# Fitting a nanobody to a FimD/PapC C-terminal domain

An exposed protein surface poses a chemical problem: a binder must cover its nonpolar patches while finding partners for the charges and backbone groups between them. The site considered here, on a FimD/PapC C-terminal domain-containing protein from Enterobacteriaceae, mixed aromatic rings, glycines and charges of both signs across several strands and loops. The binder was a nanobody of 124 residues.

Target sequence: MKFNTNKGTPVLIATSFGGENLPFGAEVLDENNTSIGVVNQTGAIYARVKEDKGTLLVKWGNSTDASCKVNYMLAPTKSDAQTSHIQQFTSPCLPVQGPITKGPNTELASAQ

Starting nanobody: QVQLQESGGGLVQAGGSLRLSCATSTHISSFKAMAWFRQAPGKEREFVAVLNVDFDSTDYANSVKNRFTISRDNAKNTVYLQMNSLKPEDTAVYYCAASDRYGLLPRFWGRFNWGQGTQVTVSS

Co-folded model of the target and the binder:
């Protein structure tokens, strides 16, 4: 049996949605809809990504208004040296349905 | 199906320590998250600590930060909760939970595998 040992690159992403922290415990998905991370106590994303760039979906509910997307692009690195080190950067979490005139603090404020 | 069994609960004096264990019937690596929750009489179940398996990171509820430590032993398929400096308000049934997905919000608890719980009682 062959084992896939590529676990991907650990990242810690400082983020916000419309100037507000994401809820602790929100789920983070990759483009293949695989659960790869979570929002921590400070509102940052902990995740492990297998690509050097891509888009993450952050979900705290079932509607598109209870989600947002974070784009990322990792700095060039040596693959073996970086799999044990967390990369840290900032990237905003943006509305899923594209640009609309919806005001800030809508779904997060109404969640029960 | 996956089975979780907590142990190590009991009666302890305030200021004392306990270590809880959660043995799983499968490898810890088959999960994305393993967590401890607790429920005091008449209160809602609340988050205590989480181990995010793939990136080996931990988070804690503010009420237990710096007093409790979650850890694992992969060879024994066991997760631990070391509880130090215990207070009477830590009295609760402690539950182990495991999930093949990340996410800790109550809306995600239906996909968790839950243990039966172990009672911790802290006397003043």
């Amino acid at each position: 049996m062959k084992f896939n040992t590529n676990k991907g690159t650990p990242v810690l992403i400082a983020t916000s949605f419309g100037g507000e922290n994401l809820p602790f415990g929100a789920e983070v998905l990759d483009e293949n809809n695989t659960s790869i991370g979570v929002v921590n106590q400070t509102g940052a994303i902990y995740a492990r990504v297998k690509e050097d760039k891509g888009t993450l979906l952050v979900k705290w509910g079932n509607s598109t208004d209870a989600s947002c997307k974070v784009n990322y692009m990792l700095a060039p690195t040596k693959s073996d040296a970086q799999t044990s080190h967390i990369q840290q950067f900032t990237s905003p979490c943006l509305p899923v349905q594209g640009p609309i005139t919806k005001g800030p603090n809508t779904e997060l404020a109404s969640a029960q | 199906q996956v089975q979780l069994q907590e142990s190590g609960g009991g009666l302890v004096q305030a200021g004392g320590s306990l270590r809880l264990s959660c043995a799983t019937s499968t490898h810890i690596s088959s999960f994305k998250a393993m967590a401890w929750f607790r429920q005091a009489p008449g209160k809602e179940r609340e988050f205590v600590a989480v181990l995010n398996v793939d990136f080996d990171s931990t988070d804690y509820a503010n009420s237990v930060k710096n007093r409790f430590t979650i850890s694992r032993d992969n060879a024994k398929n066991t997760v631990y909760l070391q509880m130090n400096s215990l207070k009477p308000e830590d009295t609760a049934v402690y539950y182990c939970a495991a999930s093949d997905r990340y996410g800790l919000l109550p809306r995600f608890w239906g996909r968790f595998n839950w243990g039966q719980g172990t009672q911790v009682t802290v006397s003043s």

Residues are numbered sequentially along each chain, not by an antibody scheme. All structures and outcomes were computed, and none was measured experimentally.

In the starting model, the binder's CDR2 lay against target Tyr46, Ala47 and Arg48, and nearby binder residues met target Phe24 and Gln41. CDR3 covered target Gly25, Trp60 and the stretch from Ser35 to Val38, and formed salt bridges with target Glu27. Each variant was made from the best design so far, called the parent, and compared with it.

## 1. F55K/R107F

Predicted affinity after F55K/R107F turned out far lower. In the parent, binder Phe55 of CDR2 lay against target Gly37, Tyr46, Ala47 and Arg48, while Arg107 of CDR3 touched target Gly61. The variant could not be placed reliably on the target. Replacing a ring with a positive charge beside Arg48 was a plausible cause, but the two substitutions were not separated.

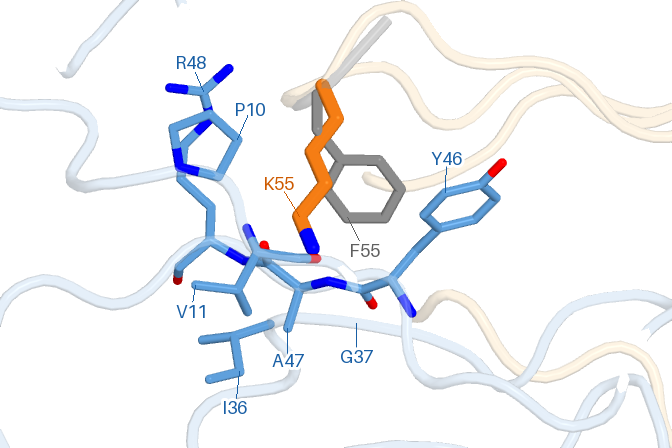
F55K laid onto the parent's pose near target Tyr46, Ala47 and Arg48, with the old side chain gray, the new one orange and target residues blue. The close-ups each come from a single predicted structure, whose polar contacts are dashed; only those that persist from model to model count as bonds in the text.

## 2. D59R/L104I

The binder was altered by D59R/L104I, and its modelled grip was greatly loosened. Binder Asp59 of CDR2 had rested against target Phe24, Asn40 and Gln41. Leu104 of CDR3 had covered target Phe24 and Gly25, making a backbone-to-backbone hydrogen bond with the latter. No dependable binding arrangement emerged. Either the long, oppositely charged arginine or isoleucine's branch next to the backbone could have upset the fit.

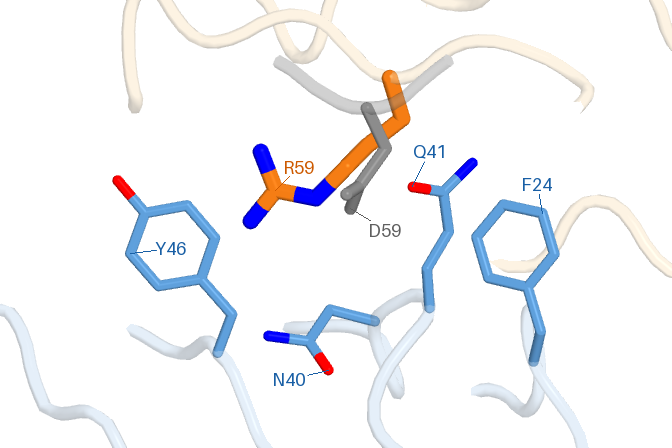
D59R beside target Phe24, Asn40, Gln41 and Tyr46.

## 3. D100R

With D100R in place, the target was predicted to be engaged better than by the parent. Neither aspartate nor arginine at this CDR3 position kept a steady hold on the target, so the contacts did not explain the gain. The charge reversal may have acted through loop shape or longer-range electrostatics. This variant became the parent.

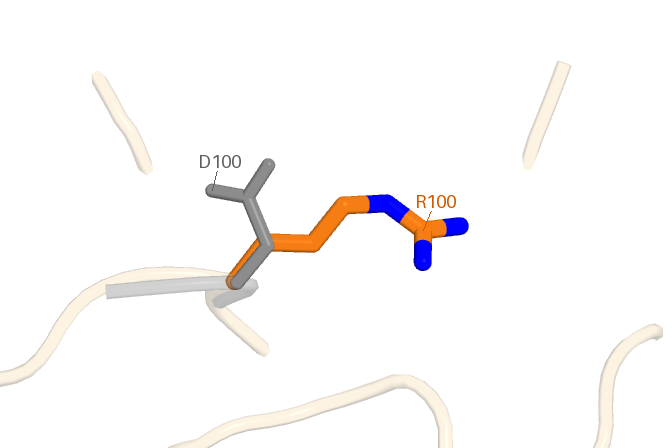
D100R, with no target residue close enough to be drawn.

## 4. Y102N/G103F

Y102N/G103F gave a binder expected to be far looser than the parent. Binder Tyr102 of CDR3 had lain across target Ile36, Gly37 and Val38 and hydrogen-bonded through the backbone to Ser35. Its neighbor Gly103 had just grazed target Gly25, Glu27 and Val38. The variant's position on the target was uncertain. One ring had been removed and another added where space was probably scarce, and either change might have been responsible.

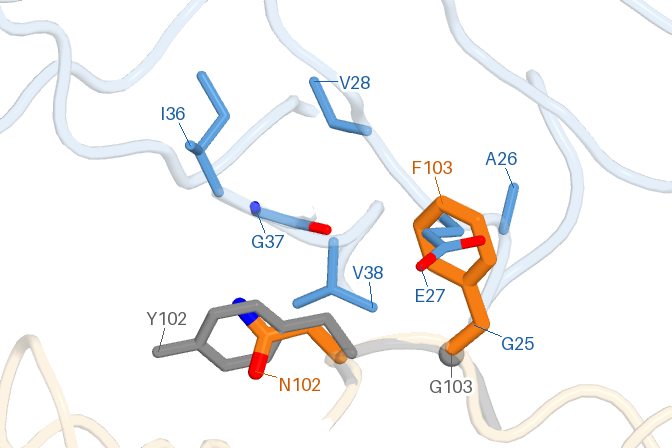
Y102N/G103F laid onto the parent's pose near target Gly25, Glu27, Ile36, Gly37 and Val38.

## 5. G103H

With G103H in place, the binder appeared in the model to underperform the parent by a wide margin. Glycine's light touch on target Gly25, Glu27 and Val38 gave way to a complex with no reliable geometry. This single substitution suggested that the loop needed glycine's small size or its unusual backbone freedom. A residue with little contact can still be hard to replace.

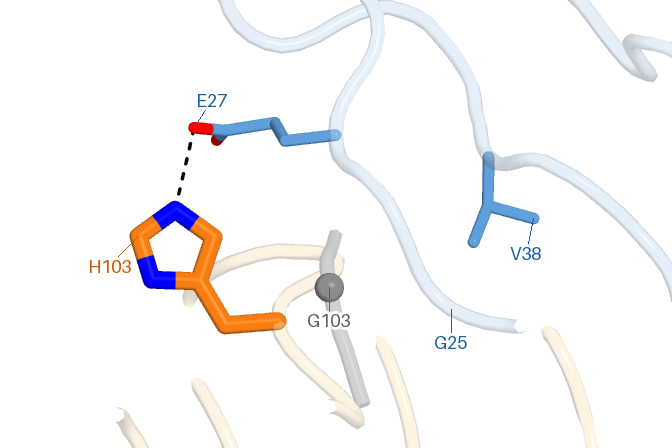
G103H beside target Gly25, Glu27 and Val38.

## 6. A33L

Computed affinity after A33L came out higher. This CDR1 position made no persistent target contact with either side chain, but the contacts of CDR2 shifted. Binder Asp54 exchanged a backbone hydrogen bond to target Arg48 for a salt bridge with it. Binder Phe55 left target Gly37 and Arg48 and reached Pro10 and Ile86. The larger leucine may have repositioned the neighboring loop from within the nanobody. A33L was carried forward alongside D100R.

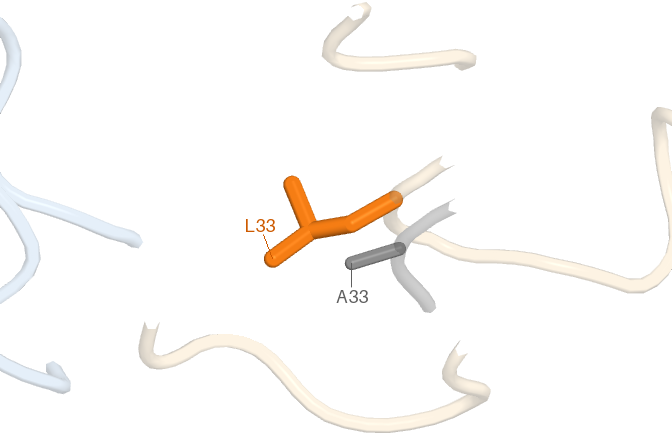
A33L, with no target residue near enough to appear.

## 7. L104N

The L104N substitution sharply weakened the predicted grip. Binder Leu104 had covered target Phe24 and Gly25 while hydrogen-bonding to the Gly25 backbone, and with asparagine no trustworthy complex was obtained. Asparagine is close to leucine in size, but its amide is costly to bury without partners. Nonpolar contact with Phe24 therefore probably mattered, and may also have shielded the backbone bond from water.

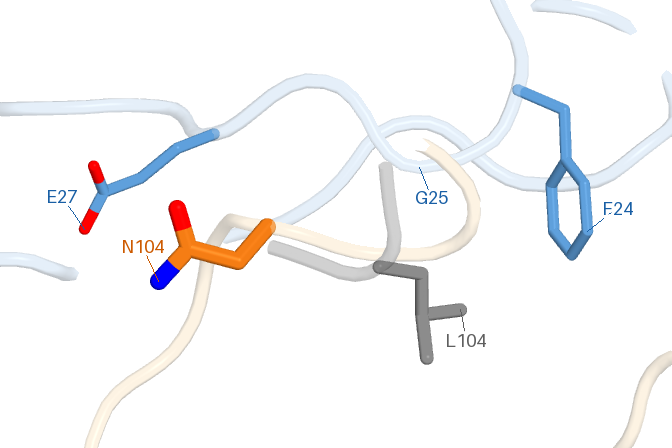
L104N laid onto the parent's pose near target Phe24, Gly25 and Glu27.

## 8. L105S

With L105S, modelled engagement of the target was far worse than the parent's. Binder Leu105 of CDR3 had sat against target Gly25 and Trp60, whereas serine only brushed them. A short, polar side chain apparently could not supply the hydrocarbon surface that the tryptophan ring favored.

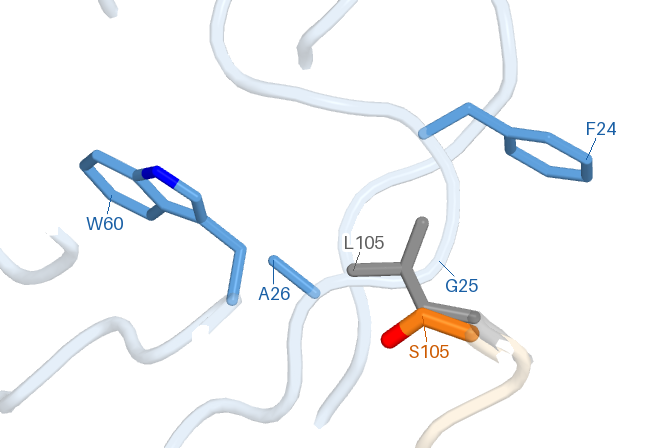
L105S beside target Phe24, Gly25, Ala26 and Trp60.

## 9. F55D/L105V

F55D/L105V was predicted to bind more loosely than the parent. Binder Asp55 touched and hydrogen-bonded to target Tyr46 but gave up phenylalanine's contacts with Pro10, Ala47 and Ile86. The salt bridge from binder Asp54 to target Arg48 also disappeared. Binder Val105 retained target Gly25 and Trp60 and added a backbone-to-backbone hydrogen bond with Gly25. The contacts pointed toward position 55 as the larger cost, although neither substitution was tested alone.

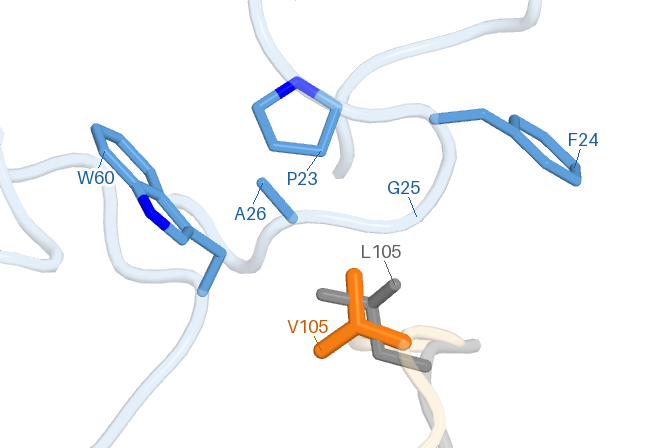
L105V beside target Pro23, Phe24, Gly25 and Trp60.

## 10. R107Y

Carrying R107Y, the binder was predicted to roughly match the parent. In that parent, binder Arg107 touched target Gly61 and hydrogen-bonded to Asn62. Tyrosine preserved both interactions and also leaned against Asn62. Elsewhere, binder Phe108 gained contact with target Trp60, while binder Asp59 lost a hydrogen bond to the backbone of target Gln41. A positive charge thus seemed unnecessary at 107. The parent was retained.

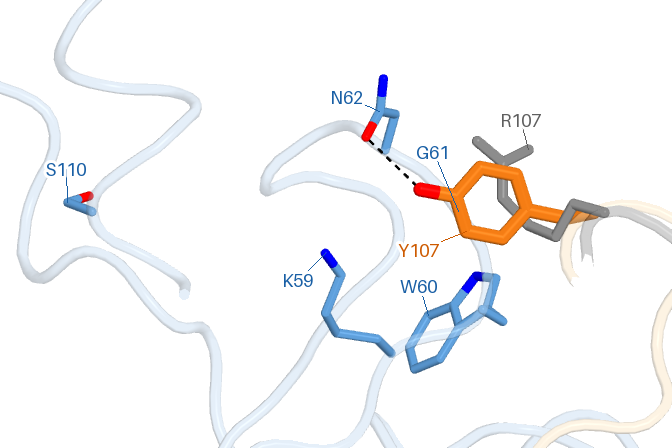
R107Y beside target Lys59, Trp60, Gly61 and Asn62.

## 11. S57T/R107V

Predicted affinity rose with S57T/R107V. In CDR2, binder Thr57 lay against target Tyr46 as serine had. Binder Val107 kept the contact with target Gly61 but lost the hydrogen bond to Asn62, which was evidently dispensable. Binder Asp54 and Phe55 now pressed against target Arg48, and binder Phe108 against Trp60. The two beta-branched side chains may have helped their loops settle, but the gain could not be assigned to either. Both entered the new parent.

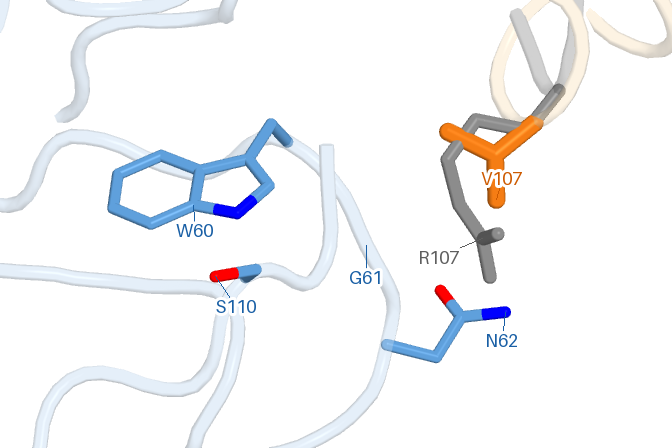
R107V beside target Trp60, Gly61 and Asn62.

## 12. Y102W/F108E

The binder was changed by Y102W/F108E, and its computed hold became much weaker. Binder Trp102 reproduced tyrosine's contacts along target Ser35 to Val38, including the backbone hydrogen bond. In CDR3, Phe108 had rested on target Glu27, Lys59 and Trp60, whereas Glu108 lost this packing and put a negative charge near Glu27. Binder Asp54 also let go of target Arg48. Repulsion and lost ring contact offered the simplest explanation, though a cost from tryptophan could not be excluded.

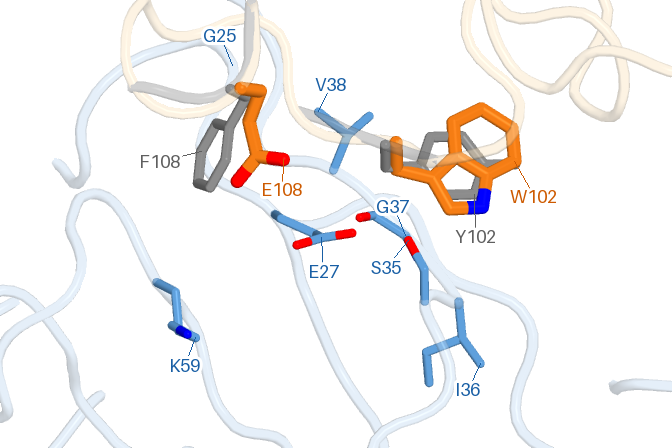
Y102W/F108E beside target Glu27, Ser35, Ile36, Gly37, Val38 and Lys59.

## 13. F55L/R111K

With F55L/R111K, the target was expected to be held far less well than by the parent. Binder Phe55 had spanned target Pro10, Tyr46, Ala47, Arg48 and Ile86, but leucine reached only Tyr46. Binder Arg111 of CDR3 had formed a salt bridge with target Glu27, while lysine found no lasting partner. Both substitutions kept the general chemistry yet lost contacts, suggesting that shape mattered too. Their separate costs remained unknown.

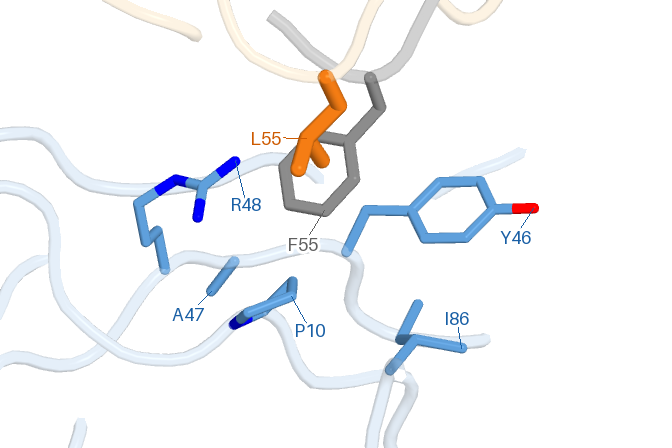
F55L beside target Pro10, Tyr46, Ala47, Arg48 and Ile86.

## 14. Y102D/L105G

Y102D/L105G yielded a binder predicted to be much looser than the parent. The substitutions removed the binder's ring from target Ser35 to Val38 and its leucine from target Gly25 and Trp60. No convincing bound arrangement remained. Since even serine had fared badly at 105, glycine there might have been sufficient cause, but the loss of tyrosine probably contributed.

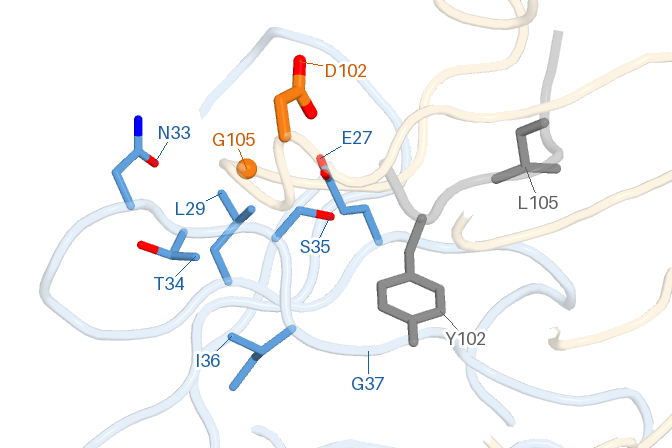
Y102D/L105G laid onto the parent's pose near target Glu27, Ser35, Ile36 and Gly37.

## 15. Y102E

With Y102E, the modelled binder appeared to fall short of the parent. Binder Glu102 kept the backbone hydrogen bond to target Ser35 but packed only against Gly37, leaving Ile36 and Val38. Farther away, binder Asp54 lost its salt bridge with target Arg48. The hydrogen bond thus did not require tyrosine, whose advantage probably lay in covering the strand with a broad, uncharged ring.

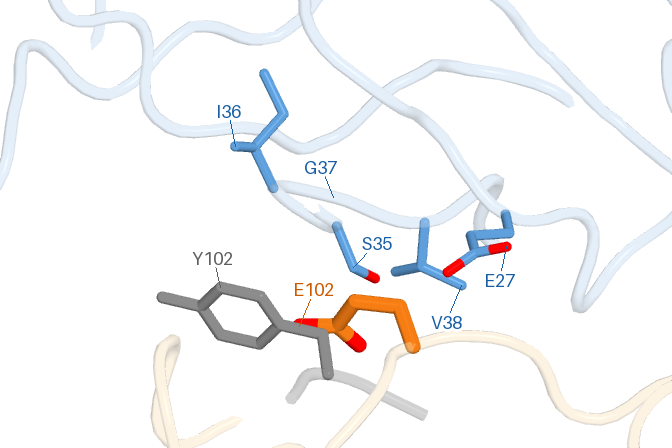
Y102E beside target Glu27, Ser35, Ile36, Gly37 and Val38.

## 16. R101K

Computed affinity after R101K was essentially unchanged. Binder Arg101 of CDR3 had touched target Ser35 and formed a salt bridge with Glu27, and lysine kept only the Ser35 contact. That bridge apparently contributed little, perhaps because binder Arg111 also paired with Glu27. The parent was retained.

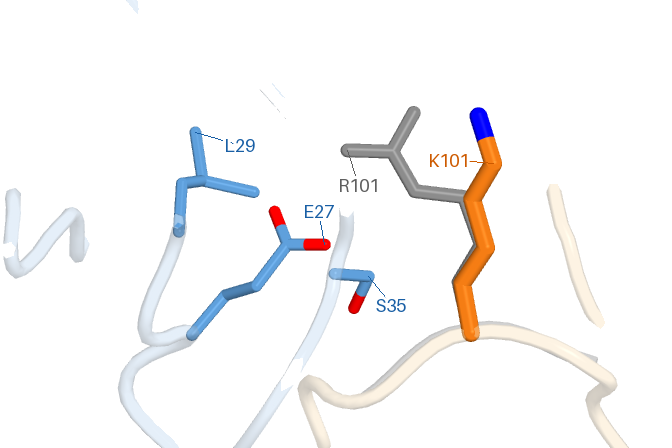
R101K beside target Glu27, Leu29 and Ser35.

## What the target wanted from a binder

The best design was variant 11, which carried A33L/S57T/D100R/R107V and was predicted, with a confidently modelled interface, to bind far better than the starting nanobody.

Final nanobody: QVQLQESGGGLVQAGGSLRLSCATSTHISSFKLMAWFRQAPGKEREFVAVLNVDFDTTDYANSVKNRFTISRDNAKNTVYLQMNSLKPEDTAVYYCAASRRYGLLPVFWGRFNWGQGTQVTVSS

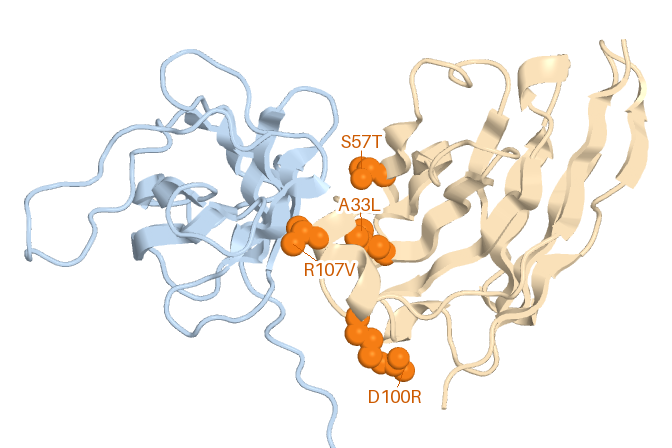
The final complex, with the target pale blue, the binder pale orange and the side chains that differ from the start as orange spheres.

The predictions favored a largely nonpolar center in the binder's CDR3: an aromatic ring at 102 over target Ile36 to Val38, glycine at 103, and leucines at 104 and 105 against target Phe24, Gly25 and Trp60. They also supported binder Phe55 by target Tyr46, Phe108 by Trp60 and Arg111 paired with Glu27, although these positions were changed only in double substitutions. Binder Asp54 added a salt bridge with target Arg48.

The gains came around that center, from binder Leu33 and Arg100, neither in steady contact with the target, and from Thr57 and Val107 together. Position 107 tolerated varied side chains, and 101 accepted lysine.

The predictions argued against bulk at binder position 103, polar replacements for the two leucines and loss of the ring at 102. With less certainty, they also disfavored removing the ring at 55 or placing a negative charge at 108, close to target Glu27.